# Shaping a minibinder against a RusA family nuclease

A tyrosine sits in a loop of the target, its aromatic ring flanked in sequence by an arginine and a glutamate. Elsewhere on the surface lies a helix rich in lysine and arginine. The target is a RusA family crossover junction endodeoxyribonuclease from Bacteroidota, possibly just one domain of it.

Target sequence: MLTETIYGVIPSKSNSYTVGRVNGHPCIVKSNEMKRYERSFIKQCTIYKNRNISTPFRLIVDVYYPDSTHDLDNSLKGLLDNLQYCGAISNDNLCVEIVARRHYDRYEPRVQFCIEELNEQKQLFY

Starting minibinder, 79 residues: SKEELIEFLDDAQLNLKKTYWTTVVLAYKDAEEKLRIGSGFSEKELAEARRIVELFKKFEKAYRKADKIFEEMLDLLEN

Predicted structure:
């Protein structure tokens, strides 16, 4: 299994969305902070980008936060969203297991992950 | 175009961040570890490590300011 490192901090839930306008109508849109993280993610992701993993998979991840104000669960959702956005996985509903650990690193906030495809049995009902 | 300028600034900011995270911080962590251990290193090596730690503190302040300025410029262009 190959490990990918993506530097930066996934924005908090409160900082990921804001009210904007689409064709003159108010709606919920991604914040500029979230858009910048997404662009950064796709530029940094090289190992898994465009792998289009379409089998059930296990995600093994270590998240390094710069301080104690971040939630691991929000980071996991953000990671899966970005994996789908950059074409690493076809759909996040294929994720059948997440093994996650929280760490602290003031100077190098990052996420490190690998994806293990599970093809032992046809996982038709996951 | 405005979109081209946004992409250029976004790339420049990412390159600044990558240089900081993958080289400058790593050099600092290596130097700090040498100072923590102390034994097995020459006085020249320890002096170099102390110098690197001092320079890192200055670099971090400049980095934070530059990174924030990139964010402000991008915010202006994207609004």
């Amino acid at each position: 299994m190959l490990t990918e490192t993506i530097y930066g901090v996934i924005p908090s839930k409160s900082n990921s969305y804001t009210v904007g306008r689409v064709n003159g109508h108010p709606c919920i849109v991604k914040s500029n902070e979230m858009k910048r993280y997404e662009r950064s993610f796709i530029k940094q992701c090289t190992i898994y980008k465009n792998r289009n993993i379409s089998t059930p998979f296990r995600l093994i991840v270590d998240v390094y936060y710069p301080d104690s104000t971040h939630d691991l669960d929000n980071s996991l959702k953000g990671l899966l969203d970005n994996l789908q956005y950059c074409g690493a996985i076809s759909n996040d509903n294929l994720c059948v297991e997440i093994v996650a650990r929280r760490h602290y690193d003031r100077y190098e906030p990052r996420v490190q992950f690998c994806i293990e495809e599970l093809n032992e049995q046809k996982q038709l009902f996951y | 175009s405005k979109e081209e300028l946004i992409e250029f600034l976004d790339d420049a900011q990412l390159n600044l961040k990558k240089t900081y995270w993958t080289t400058v911080v790593l050099a600092y962590k290596d130097a700090e570890e040498k100072l923590r251990i102390g034994s097995g290193f020459s006085e020249k090596e320890l002096a170099e490590a102390r110098r690197i730690v001092e320079l890192f503190k200055k670099f971090e302040k400049a980095y934070r300011k530059a990174d924030k300025i990139f964010e402000e410029m991008l915010d202006l262009l994207e609004n």

All structures and effects on binding described here were computed by a predictive model, and none was measured.

## 1. E78D

The mutation E78D shortened an acidic side chain in the binder's second helix. The starting design could not be placed reliably on the target, so E78 had no known partners. Predicted binding improved, and the variant became the current lead.

D78 formed salt bridges with target K35 and R39. Since the charge was unchanged, the shorter side chain probably positioned it better.

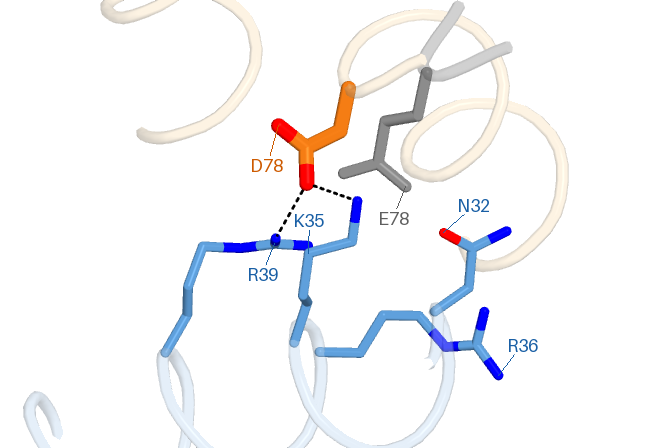
E78D beside target N32, K35, R36 and R39, with the old side chain gray, the new one orange and target residues blue. The close-ups each come from a single predicted structure, whose polar contacts are dashed; only those that persist from model to model count as bonds in the text.

## 2. W21D

W21D replaced a first-helix tryptophan that lay against target Y7, G8, Y107, E108 and P109 and hydrogen-bonded to the Y107 backbone. Relative to the current lead, it gave a poorer predicted binder and was dropped.

No dependable pose remained. Aspartate probably could not cover the ring's footprint, and its charge may have repelled target E108.

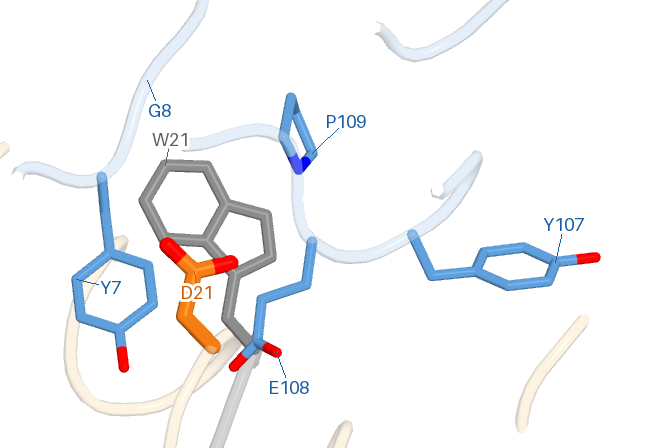
W21D with target Y7, G8, Y107, E108 and P109.

## 3. D10T

D10T neutralized a first-helix aspartate that touched target R39 and K43 and formed a salt bridge with R39. It had essentially no effect on computed binding and was not kept.

Threonine touched both residues without the bridge. Binder L74 gained contact with target R36, while binder W21 lost target P109 and binder D78 lost its bridge to target K35. The charge at position 10 appeared dispensable.

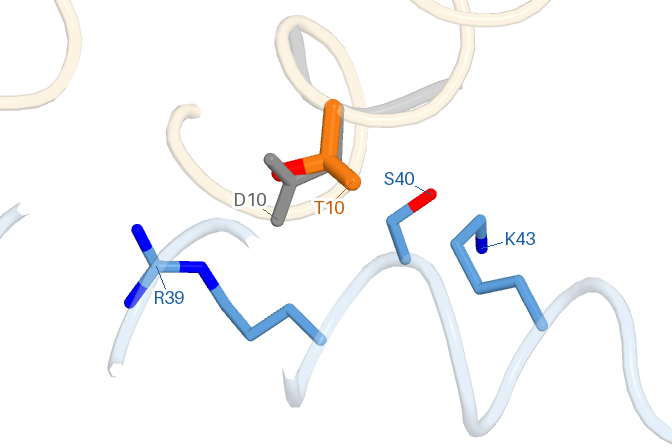
D10T with target R39, S40 and K43.

## 4. D11Q+E60W

D11Q+E60W replaced one acid in each helix: D11 had formed a salt bridge with target K43, and E60 with target R106. With both mutations in place, the binder outperformed the current lead in the prediction and succeeded it.

Q11 hydrogen-bonded to K43, and W60 rested against target Y107. Binder Y20 also met Y107 and hydrogen-bonded to its backbone, while binder V25 reached target E108. Binder W21 lost its own bond to that backbone and its contacts with target G8 and P109. Aromatic packing around Y107 may have helped, but this step alone could not apportion credit.

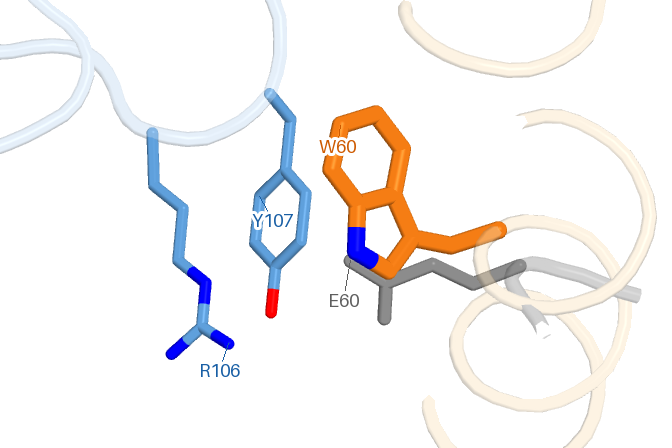
E60W with target R106 and Y107.

## 5. D75S

D75S removed a second-helix aspartate that contacted target N32 and R36, forming a salt bridge with the latter. The computed outcome was strongly negative for binding, so D75 stayed.

Serine only grazed N32. Binder D10 also lost contact with target K43, binder D78 its bridge to target K35, and binder N79 its hydrogen bond to N32. The aspartate probably anchored this end of the binder.

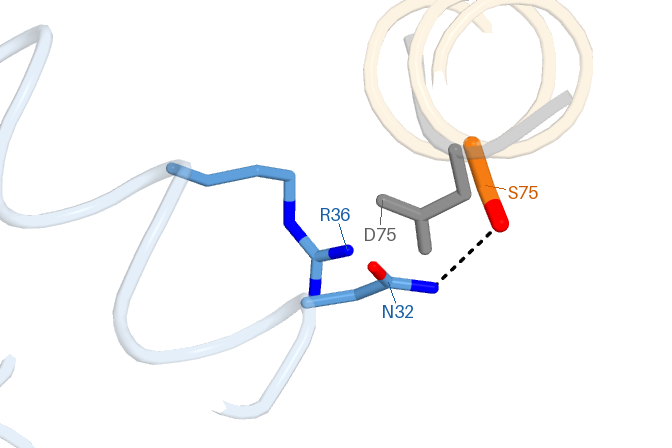
D75S with target N32 and R36.

## 6. D10N+L14N

D10N+L14N put amides at two first-helix positions. D10 had touched target K43 and paired with R39, while L14 had nestled against target K43 and Q44. Modelled association seemed to deteriorate sharply, and the pair was discarded.

The variant could not be placed with confidence. The earlier tolerance of D10T made the loss of leucine's nonpolar surface the likelier cause, although neither asparagine was tested alone.

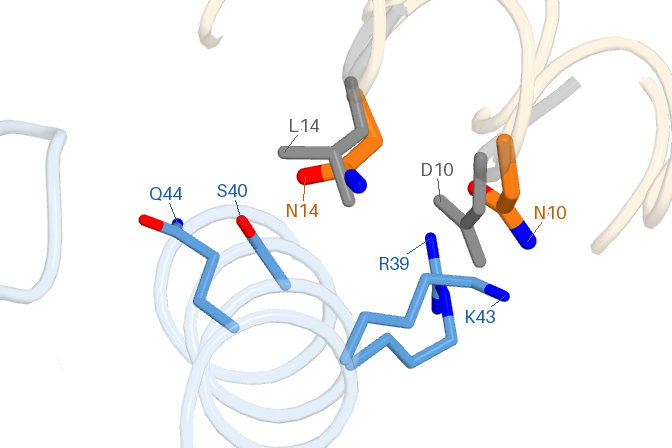
D10N+L14N laid onto the earlier design's pose, with target R39, S40, K43 and Q44.

## 7. A66I

A66I enlarged a second-helix alanine that had no consistent contact with the target. Predicted binding held, and the current lead was unchanged.

Isoleucine found no lasting partner either, which suggested that the position lay outside the interface.

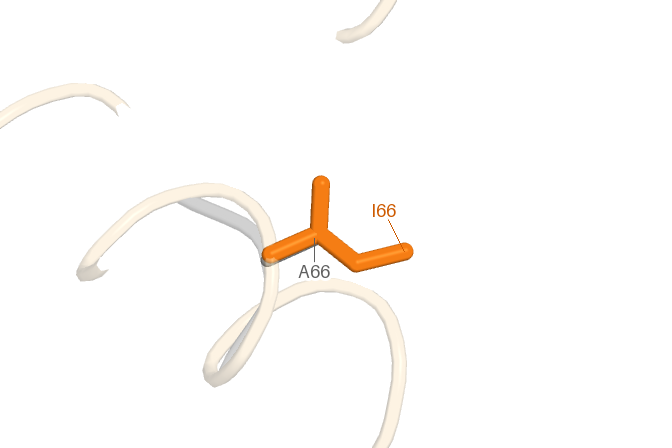
A66I, with no target residue near enough to be drawn.

## 8. F56T+D78Y

F56T+D78Y altered two distant parts of the second helix. F56 had leaned on target Y107, and D78 had bridged target K35 and R39. The pair made a far poorer predicted binder than the current lead and was rejected.

No reliable pose emerged. An aromatic ring and a negative charge had gone together, and either loss, or both, could have been responsible.

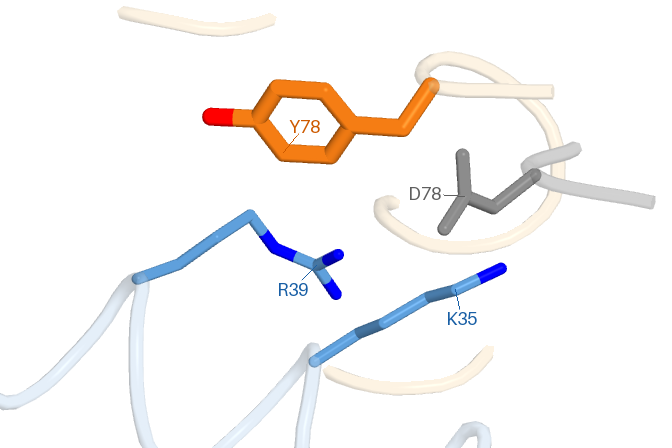
D78Y with target K35 and R39.

## 9. Q11D

Q11D restored the original aspartate where glutamine had hydrogen-bonded to target K43. It had no appreciable effect on predicted binding, so Q11 remained.

D11 formed a salt bridge with K43, and binder W21 exchanged contact with target E108 for Q44. Because undoing this half of step 4 cost little, E60W probably accounted for that gain.

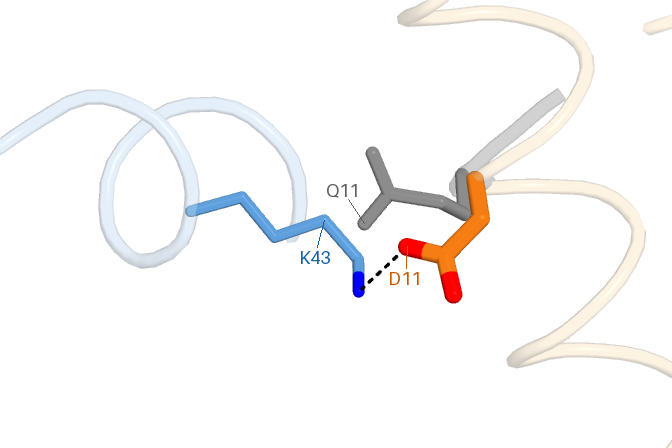
Q11D with target K43.

## 10. F56V

F56V replaced the phenylalanine lying against target Y107 with a smaller hydrophobic residue. With valine in place, the binder was predicted to underperform the current lead, and F56 was retained.

V56 made no persistent contact with the target. Being nonpolar was apparently not enough without the length to reach the tyrosine.

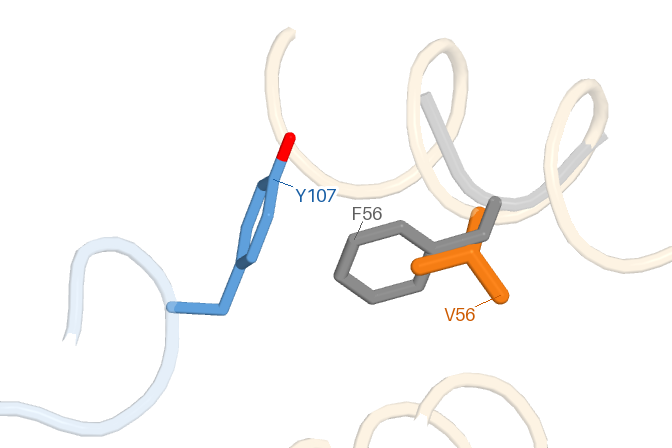
F56V with target Y107.

## 11. E7D

E7D shortened a first-helix glutamate that formed a salt bridge with target K43. Computed against the current lead, the outcome was positive for binding, and the mutation was carried forward.

D7 made the same bridge, so the contacts did not explain the gain. One possibility is that a shorter side chain gives up less freedom on pairing.

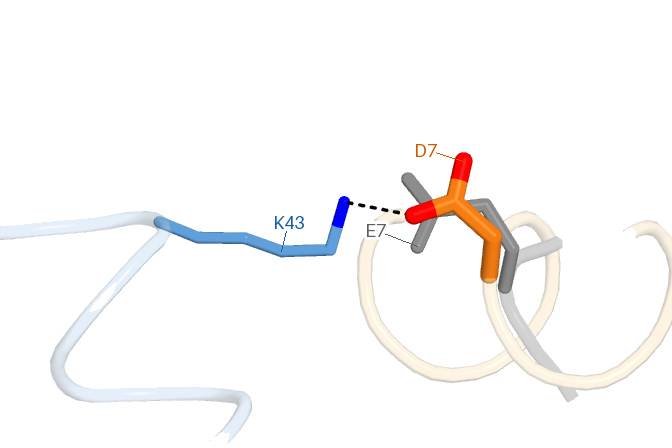
E7D with target K43.

## 12. W21H

W21H introduced a smaller, more polar ring where tryptophan now touched target Y7 and E108. Association seemed to improve in the model, and this variant became the current lead.

H21 kept both contacts and added a hydrogen bond to E108, while binder K17 reached target Y7. Histidine probably suited this partly polar patch by offering both a ring and a well-placed hydrogen-bond donor, neither of which aspartate had supplied in step 2.

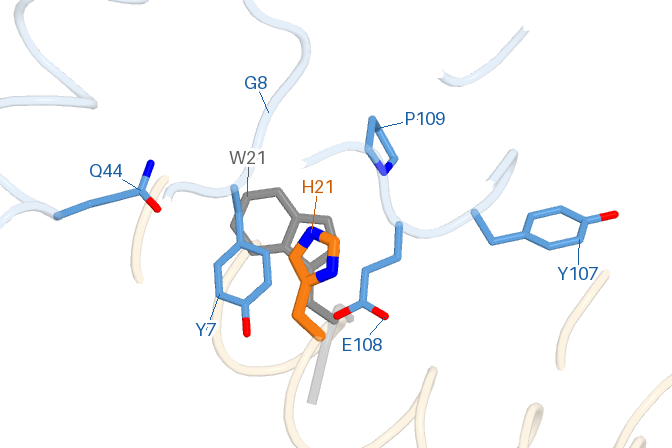
W21H with target Y7, G8, Q44, Y107, E108 and P109.

## 13. L14F

L14F put an aromatic ring in place of the leucine packed against target K43 and Q44. Predicted binding worsened greatly, and leucine stayed.

F14 touched the same residues, but binder I6 lost target R39, binder D7 its bridge to K43, and binder K17 its contact with target Y7. The bulkier ring may have pushed neighbouring parts of the helix away from the target.

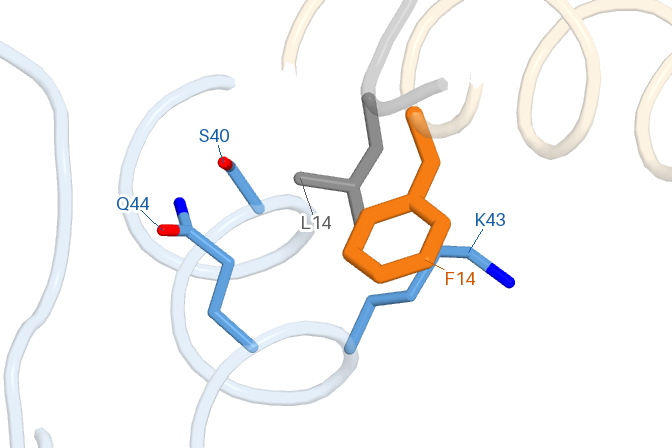
L14F with target S40, K43 and Q44.

## 14. Q11D

Q11D again replaced the glutamine hydrogen-bonded to target K43, this time in a binder carrying D7 and H21. It gave a predicted binder about equivalent to the current lead and was not adopted.

A salt bridge once more replaced the hydrogen bond, suggesting that the lysine accepted either partner.

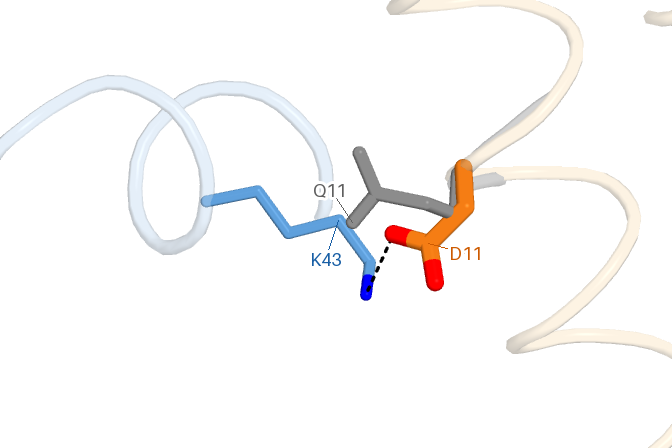
Q11D beside target K43.

## 15. D10T+Y28F

D10T+Y28F changed the aspartate that touched target K43 and bridged R39, and removed the hydroxyl from a first-helix tyrosine resting on target Y107. The pair left expected binding about the same and was set aside.

T10 and F28 preserved the packing, though the bridge from position 10 disappeared. Binder L74 gained target R36, while binder K17 lost target Y7 and binder D78 its bridge to target K35. Unless opposing effects cancelled, neither the charge nor the hydroxyl mattered much.

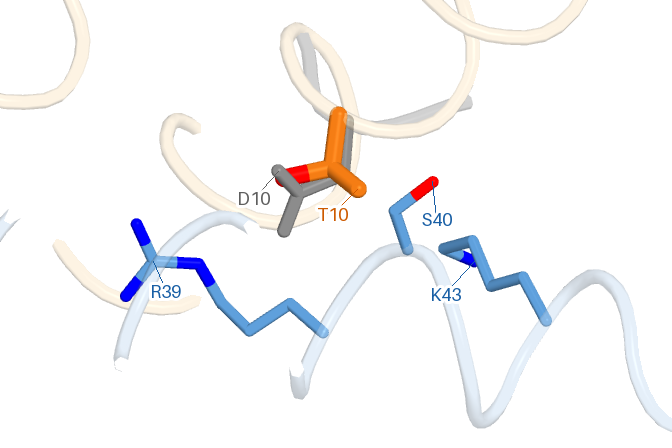
D10T beside target R39, S40 and K43.

## 16. W60E

W60E restored the original glutamate where tryptophan by now lay against target R106 and Y107. With glutamate back, the binder fell short of the current lead in predicted binding, so W60 stayed.

E60 touched only Y107 and did not regain its salt bridge with R106. This supported the inference that the broad ring had driven the gain in step 4.

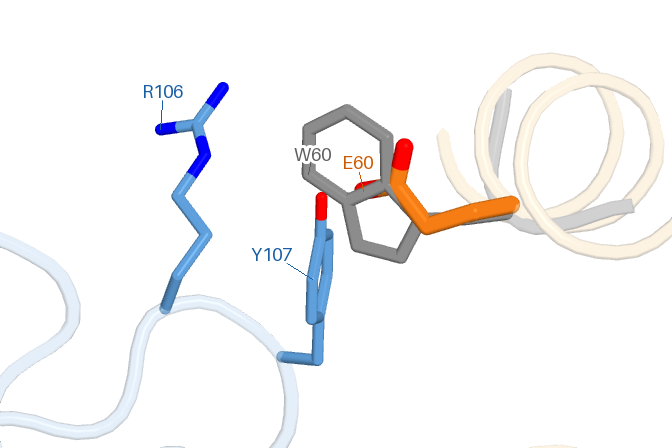
W60E with target R106 and Y107.

## The resulting design

The best design carried E7D+D11Q+W21H+E60W+E78D. It had a confidently modelled interface and was predicted to bind far better than the start.

Final sequence: SKEELIDFLDQAQLNLKKTYHTTVVLAYKDAEEKLRIGSGFSEKELAEARRIVELFKKFWKAYRKADKIFEEMLDLLDN

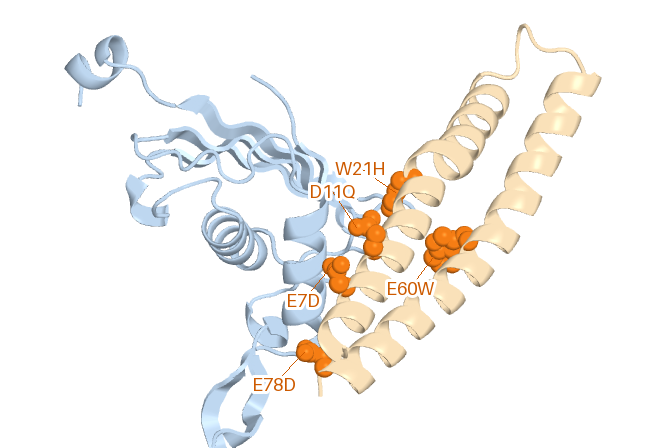
The whole final complex, with the target pale blue, the binder pale orange and side chains that differ from the start as orange spheres.

## What this target wants

Around the target's Y107 loop, the predictions favored aromatic side chains. Binder Y20, Y28, F56 and W60 all met that tyrosine, with single mutations supporting the rings at 56 and 60. At binder position 21, beside target Y7 and E108, histidine did best of the residues tried.

Along the target's basic helix, they favored aspartates: binder D7 facing K43, D75 facing R36, and D78 facing K35 and R39. Leucine suited binder position 14. Not every salt bridge counted, since binder position 10 tolerated threonine and position 11 took glutamine or aspartate equally well.

The predictions argued against aspartate at binder position 21, phenylalanine at 14, valine at 56, glutamate at 60 and serine at 75. They also disfavored asparagine at 10 and 14 and tyrosine at 78, though that evidence came only from paired mutations.